# Minibinder variants against a Micrococcaceae BFN domain-containing protein

The target is a BFN domain-containing protein from Micrococcaceae, or possibly one domain of it.

Target sequence: MIPVSITGVRVELPSTQPVVLVGEIEGNRQIPIWIGAPEASAIAMAQQGIETERPLTHDLFINTLAATGVSIDRVEINRVEGAVFYSSLVLSNGSRIDARTSDALALSLRAGAPVFCDESVMEETGIVPERVDDDVIEDEEKLKEFREFLDTIDPEDFAS

Starting binder sequence: NLKNVLKKARKIMMKALKKMKKLFKELDDEMVEKFKKMIEEMLEYIKNKFKGKDIGPEDLFYLKILIQNFFEYLLFQYFEYVKKKKQ

This is the structural model for those sequences.
Amino acid sequence: MIPVSITGVRVELPSTQPVVLVGEIEGNRQIPIWIGAPEASAIAMAQQGIETERPLTHDLFINTLAATGVSIDRVEINRVEGAVFYSSLVLSNGSRIDARTSDALALSLRAGAPVFCDESVMEETGIVPERVDDDVIEDEEKLKEFREFLDTIDPEDFAS
Amino acid sequence: NLKNVLKKARKIMMKALKKMKKLFKELDDEMVEKFKKMIEEMLEYIKNKFKGKDIGPEDLFYLKILIQNFFEYLLFQYFEYVKKKKQ
């Protein structure tokens, strides 16, 4: 089992398909996992520490486990068949719960639970991201300013 | 409600494109027009994605992420364009 973390959520263009990237903590390989838009939002909210007024489904799941005295010890990404990734929640009471990998990742971020990947999954699906050309990076201050501008987007402005 | 979401998304994306043009001096009029067309395509995607749906807070947050990643893609296109012009 390889320790991994969620690098981030991306939208592949031109297809506009959401992808979560899961990377080796000690290594350079990443797994692209195609997910739905609701799961992408749940993962990204957790990564950014965004909380809603009322608990959403993944928040409720964590609250329910906590109320029963059970926690998530870890998430394991066990295998892949075609484009389907299979994961387990390993609970503090010894139970192993089958989960869609997208849900398991959203829960791992909320629980602060470590994520592990089977070596076969990393070997089968892992990629090494290409590095951006250093000549392009000479605009780093402008890129930082632009990305900070994008970070100021308030989701509630879309509804006002 | 979807009409209002699309109107606000367009405004934000056009504001972001203006900011991009200010920061990145080699972003010429040809590339700006290409990016405007891509913004319209993204708006059509958003429209189809949310058609007939009750739009909740998770959807609005996803929309922020979608726009952020869309502009990362436009930055990639810009730098590729600049690289080719210098060959």

All structures and binding effects here are predicted from computer models of the interface rather than measured.

## Contacts with the target's C-terminal region

Each variant is made from the template, the best design so far, and compared with it. The first changes binder lysine 15 to arginine in helix 1, where the lysine rests against target Phe149. Under this edit, predicted affinity holds steady, and the template stays. Arg15 meets the same ring, probably because either long, positively charged side chain can lie along an aromatic face.

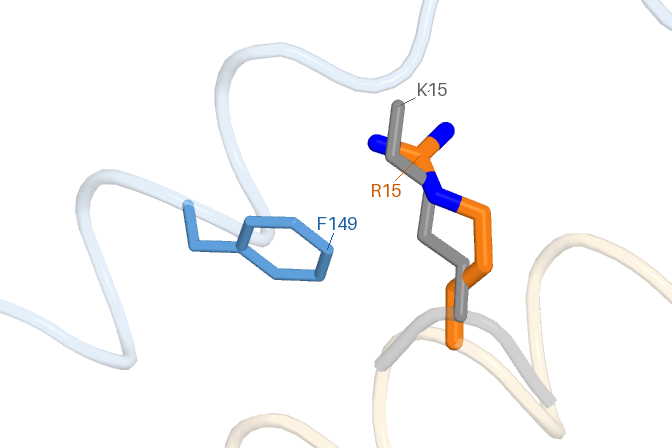
Lysine 15 to arginine beside target Phe149, with the old side chain gray, the new one orange and target residues blue. Throughout, dashed lines are the polar contacts of just the one model drawn; the description keeps to bonds found in a majority of the models.

The next variant changes phenylalanine 79 to leucine, late in binder helix 3, where the ring touches target Val136, Asp139 and Leu143. Modelled binding is on a par with the template, and the edit is not kept. Leu79 only grazes Val136, which suggests that the ring's contacts contribute little.

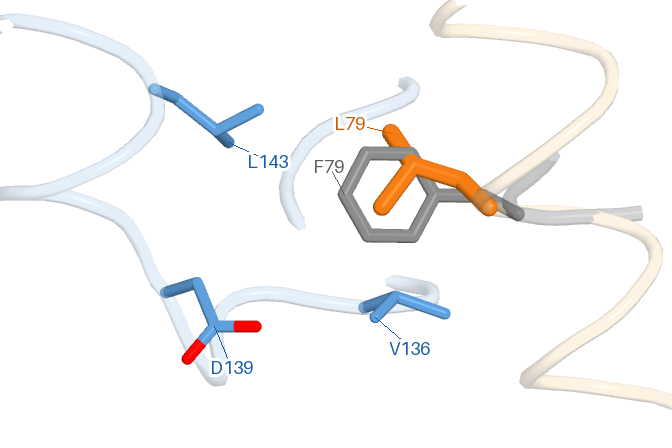
Phenylalanine 79 to leucine, with target Val136, Asp139 and Leu143.

Also in helix 3, an edit takes phenylalanine 71 to methionine. The original ring packs against target Phe146 and Leu150. This variant's predicted binding is judged better, and it becomes the template. Met71 keeps both partners, while binder Gln68 gains packing on Leu150 and a hydrogen bond to its backbone, and binder Ala16 reaches target Phe149. Although some contacts are lost elsewhere, the flexible methionine may let its neighbours settle more closely than a rigid ring does.

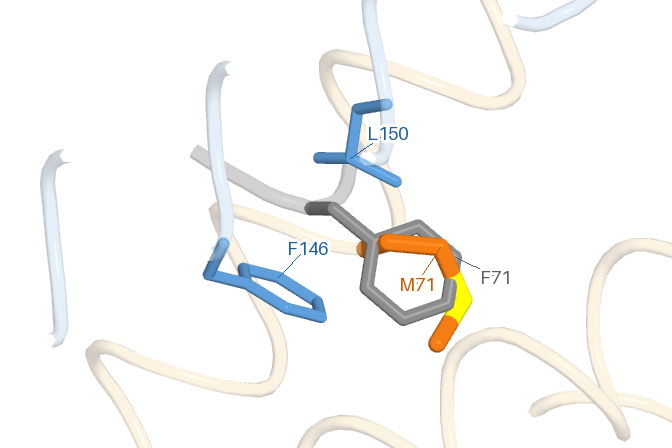
Phenylalanine 71 to methionine, with target Phe146 and Leu150.

## Helix 3 near target Pro155 and Leu13

Early in helix 3, the binder touches target Pro155 through the residue edited next, leucine 60 to histidine. Binding probably deteriorates sharply, so the template stands. His60 keeps Pro155, adds target Phe158 and Ala159, and hydrogen-bonds to the Phe158 backbone. However, binder Phe61 loses target Ala44, and binder Tyr62 loses target Val11. These contacts do not clearly explain so large a drop, but they show that a new hydrogen bond need not improve a design.

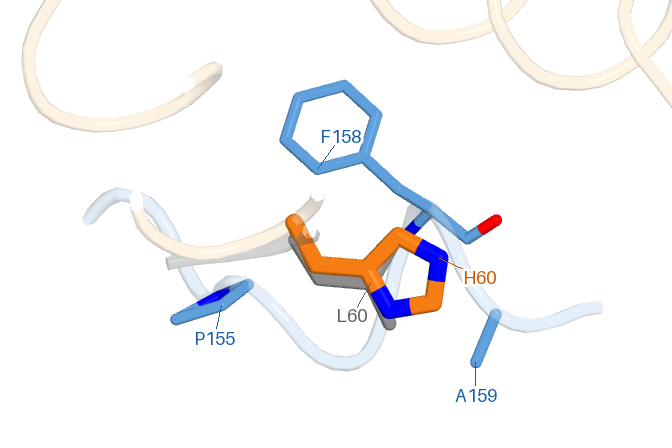
Leucine 60 to histidine, with target Pro155, Phe158 and Ala159.

Another variant changes binder phenylalanine 70 to leucine, replacing a ring that lies against Leu13 in a target loop. Under this edit, computed affinity falls steeply, and Phe70 is retained. Leu70 still touches Leu13, but binder Gln68 loses its hold on target Leu150, and binder Asn69 loses a hydrogen bond to target Arg10. The broader ring may be needed to seat this stretch of helix.

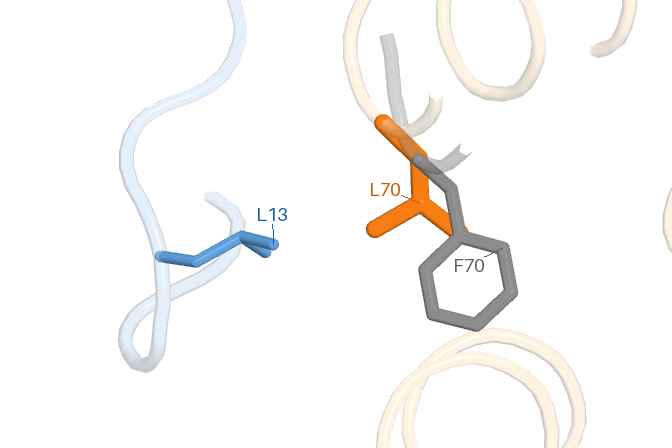
Phenylalanine 70 to leucine beside target Leu13.

Three helix 3 edits now come together: proline 57 to isoleucine, leucine 60 to histidine and leucine 63 to isoleucine. The old residues touch target Thr52, Pro155 and Phe158, respectively. The modelled result is a gain in binding, and all three enter the template.

Ile57 adds target Met45, His60 spans Pro155, Phe158 and Ala159, and Ile63 stays on Phe158. Binder Ile65 also gains target Arg10 and Val11. Extra nonpolar packing may help, but no single edit can take the credit. Since His60 fares badly alone, its effect seems to depend on its neighbours.

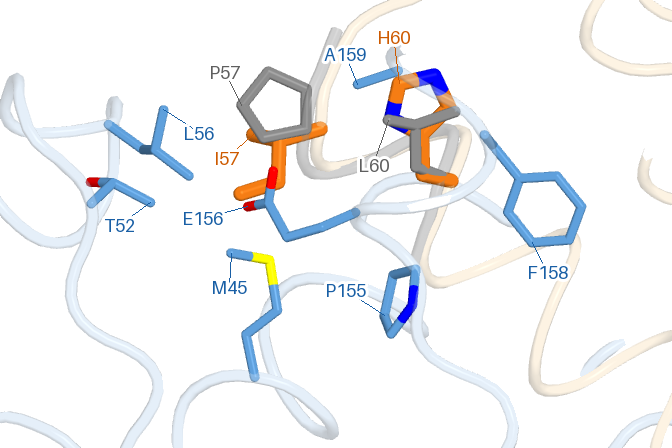
Leucine 60 to histidine and proline 57 to isoleucine, with target Met45, Thr52, Pro155, Phe158 and Ala159 among the residues drawn.

## Contacts around target Ser41, Phe158 and Leu143

A more scattered set combines lysine 8 to histidine, tyrosine 62 to serine and phenylalanine 79 to tyrosine. In the template, binder Lys8 lies on target Phe158, Tyr62 touches target Ala37 and makes a backbone hydrogen bond to Ser41, and Phe79 touches target Val136. Predicted binding is judged far worse, and none of the edits is kept.

The binder shifts on the target. His8 meets Asp157 and Phe158, Tyr79 meets Asp139 and Leu143, and Ser62 finds no stable partner. Removing the large ring at position 62 is a plausible cause, though this variant cannot separate the edits.

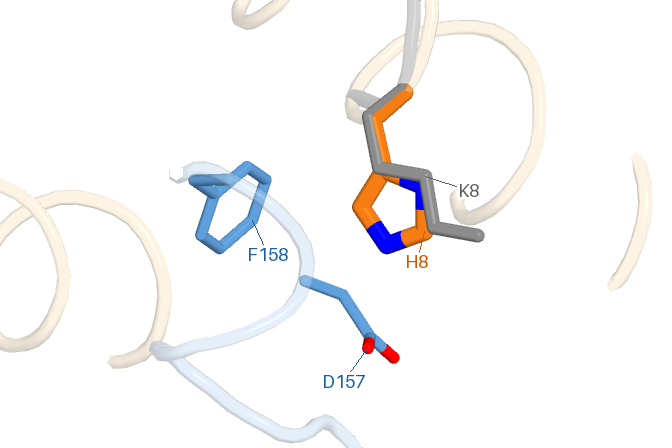
Lysine 8 to histidine beside target Asp157 and Phe158, with the old binder laid onto the new pose.

The next edit is glutamate 58 to serine, near the start of binder helix 3. The glutamate packs against target Leu56, and its backbone hydrogen-bonds to target Ser41. Binding probably persists unchanged, and the template keeps Glu58. Serine gives up Leu56 but preserves the hydrogen bond, so the long side chain appears dispensable.

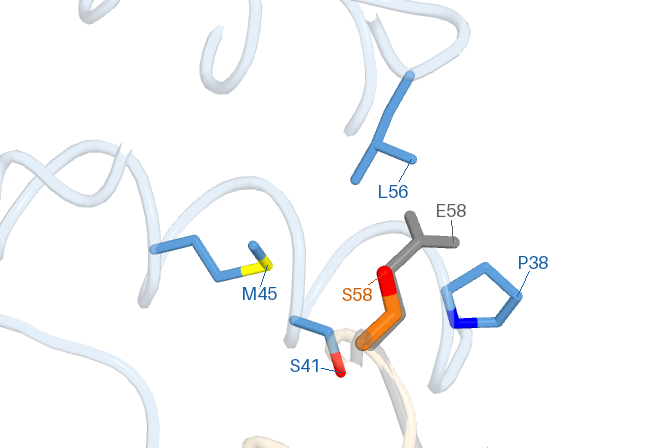
Glutamate 58 to serine, with target Pro38, Ser41, Met45 and Leu56.

At the other end of that helix, a variant changes phenylalanine 79 to glutamate, removing the ring that touches target Val136. Under this edit, expected affinity goes down sharply, and the variant is set aside. Glu79 only brushes target Leu143, and the salt bridge from binder Glu72 to target Arg10 disappears. Since leucine is tolerated here, the likely trouble is a negative charge beside an acidic stretch of the target that includes Asp139.

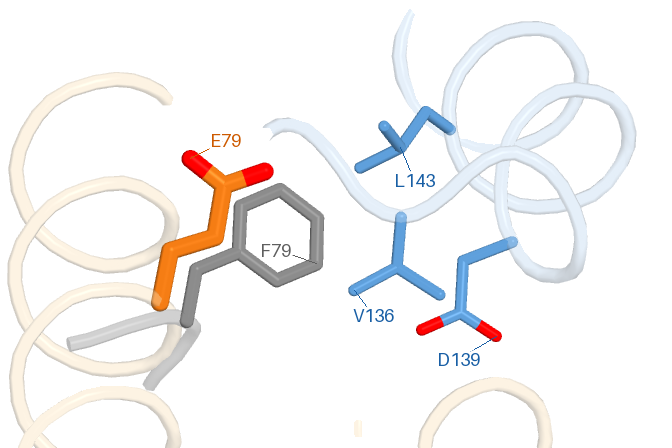
Phenylalanine 79 to glutamate, with target Val136, Asp139 and Leu143.

A single edit then takes binder tyrosine 62 to valine, at the position that contacts target Ala37 and Ser41. The computed result is a large loss in binding, so Tyr62 stays. The model cannot place this variant on the target with confidence, leaving no reliable contacts to interpret. Together with the serine-containing variant, it suggests that a small side chain cannot fill the space the tyrosine occupies.

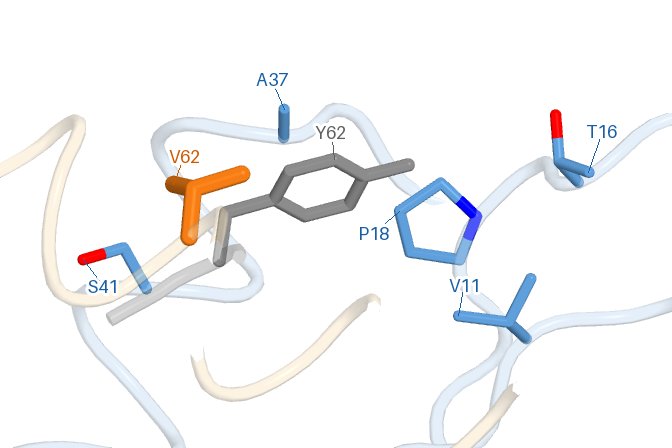
Tyrosine 62 to valine, with target Val11, Thr16, Pro18, Ala37 and Ser41.

Binder position 58 is edited again, glutamate 58 to aspartate, shortening the side chain that reaches target Leu56. Modelled binding is judged far worse, and the template is unchanged. Asp58 keeps the backbone bond to target Ser41 but loses Leu56, and binder Ile57 loses target Met45. Serine also gives up Leu56 without penalty, so that loss is an unlikely explanation. Aspartate may instead hold its charge too close to the interface, whereas glutamate can extend away.

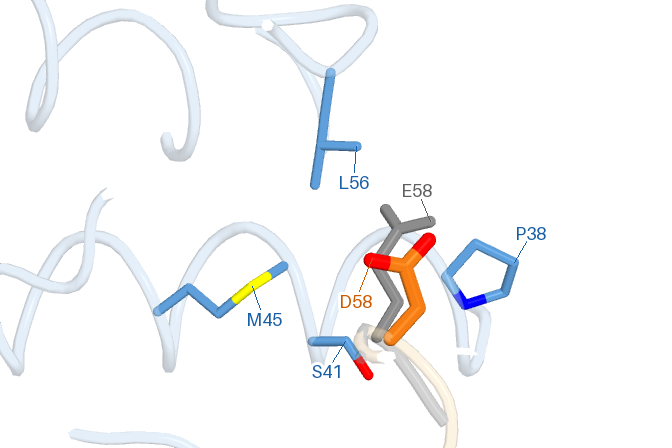
Glutamate 58 to aspartate, with target Pro38, Ser41, Met45 and Leu56.

## Helices 1 and 3 across the target face

The edit of binder phenylalanine 70 to leucine returns, now in the template carrying Ile57, His60 and Ile63. The ring still rests on target Leu13. Binding probably deteriorates greatly, and the edit is dropped. Leu70 keeps that contact, but binder Ile65 loses target Arg10 and Val11, and binder Ile57 loses target Met45. A large loss in both backgrounds strengthens the inference that the ring helps position helix 3.

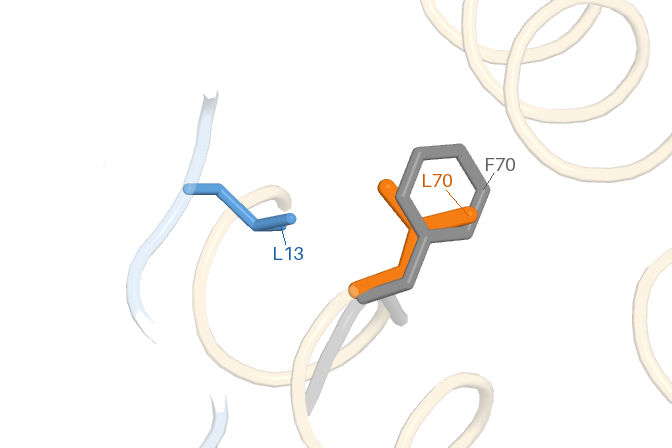
Phenylalanine 70 to leucine in the updated template, beside target Leu13.

The following variant changes binder phenylalanine 61 to methionine, where the ring sits among target Met45, Ile50 and Pro155. Under this edit, predicted affinity goes up, and the variant becomes the template. Met61 keeps those partners and adds target Ser41, Ala44 and Gln48, while binder Lys64 gains a hydrogen bond to Gln48 and loses one to the target's Ile153 backbone. A flexible, nonpolar chain probably follows this uneven surface better than a flat ring.

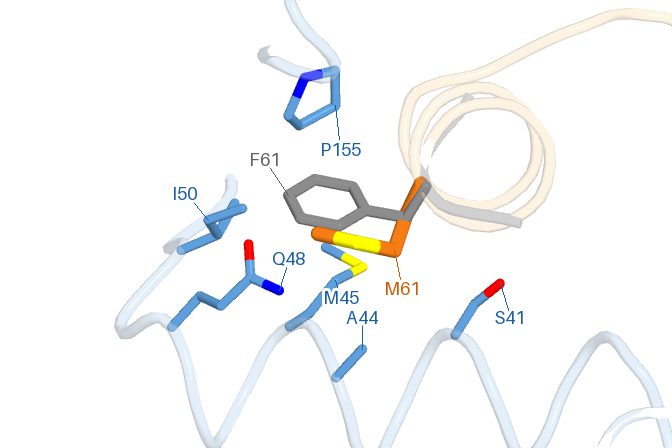
Phenylalanine 61 to methionine, with target Ser41, Ala44, Met45, Gln48, Ile50 and Pro155.

Midway along helix 3, an edit takes asparagine 69 to alanine. The asparagine packs against Arg10 and Val11 on a target strand and hydrogen-bonds to Arg10. The modelled result is a loss in binding, and Asn69 is retained. Ala69 touches only Val11, so the likely cost is the link to the arginine, which a methyl group cannot supply.

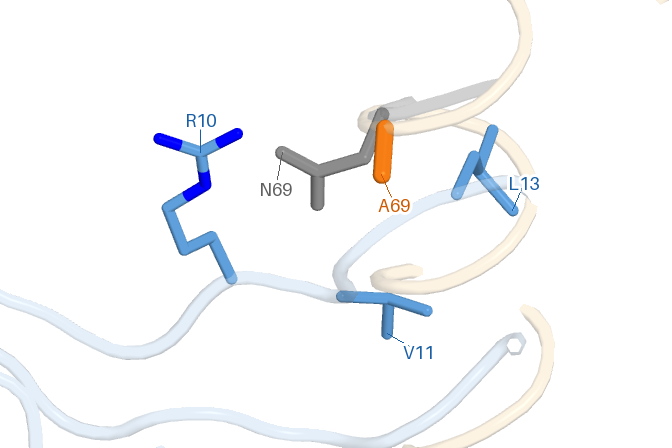
Asparagine 69 to alanine, with target Arg10, Val11 and Leu13.

Another variant combines valine 5 to threonine and alanine 16 to serine in helix 1 with phenylalanine 79 to leucine. Binder Val5 touches target Phe158, Ala16 touches target Phe146 and Phe149, and Phe79 now has no lasting contact. Predicted binding is judged equivalent, so the template stays. Thr5 keeps Phe158 and hydrogen-bonds to its backbone, Ser16 only skims Phe146, Phe149 and Leu150, and Leu79 grazes Asp139. The edits may each be neutral, or their effects may cancel.

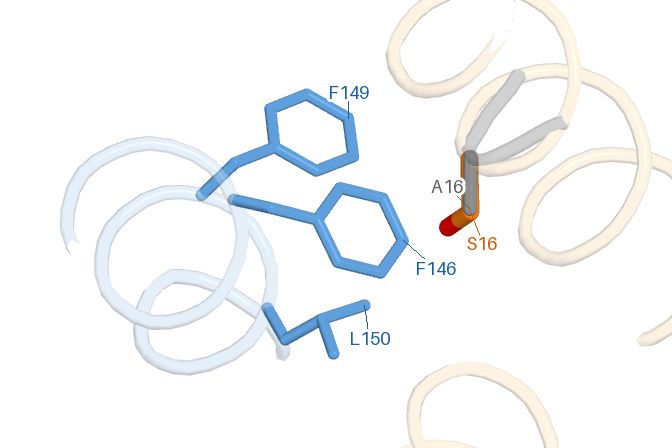
Alanine 16 to serine, with target Phe146, Phe149 and Leu150.

## The whole interface

The best design overall carries Ile57, His60, Met61, Ile63 and Met71. It is predicted to bind far better than the starting design, and its interface is modelled with confidence.

Final binder sequence: NLKNVLKKARKIMMKALKKMKKLFKELDDEMVEKFKKMIEEMLEYIKNKFKGKDIGIEDHMYIKILIQNFMEYLLFQYFEYVKKKKQ

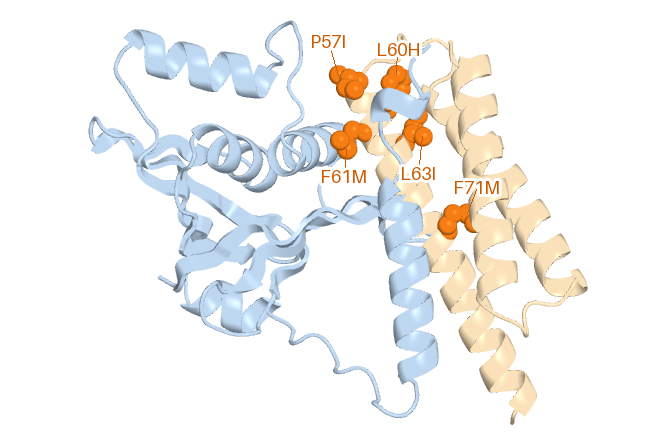
The final complex, with the target pale blue, the binder pale orange and side chains that differ from the start as orange spheres.

Against this target, the predictions favor a largely nonpolar face on binder helix 3, with helix 1 helping to cover target Phe146, Phe149 and Phe158. Flexible methionine is preferred over phenylalanine at binder position 61, near target Met45 and Ile50, and at position 71, against target Phe146 and Leu150. Aromatic rings are favored at position 70, on target Leu13, and at position 62, near target Val11 and Ala37. Position 69 appears to need a polar side chain that reaches target Arg10, and Ile57, His60 and Ile63 are supported only as a set.

The models allow lysine or arginine at binder position 15, glutamate or serine at 58, and phenylalanine or leucine at 79. They disfavor shrinking the side chains at 62, 69 or 70, introducing His60 alone, and placing aspartate at 58 or glutamate at 79, beside the target's acidic stretch.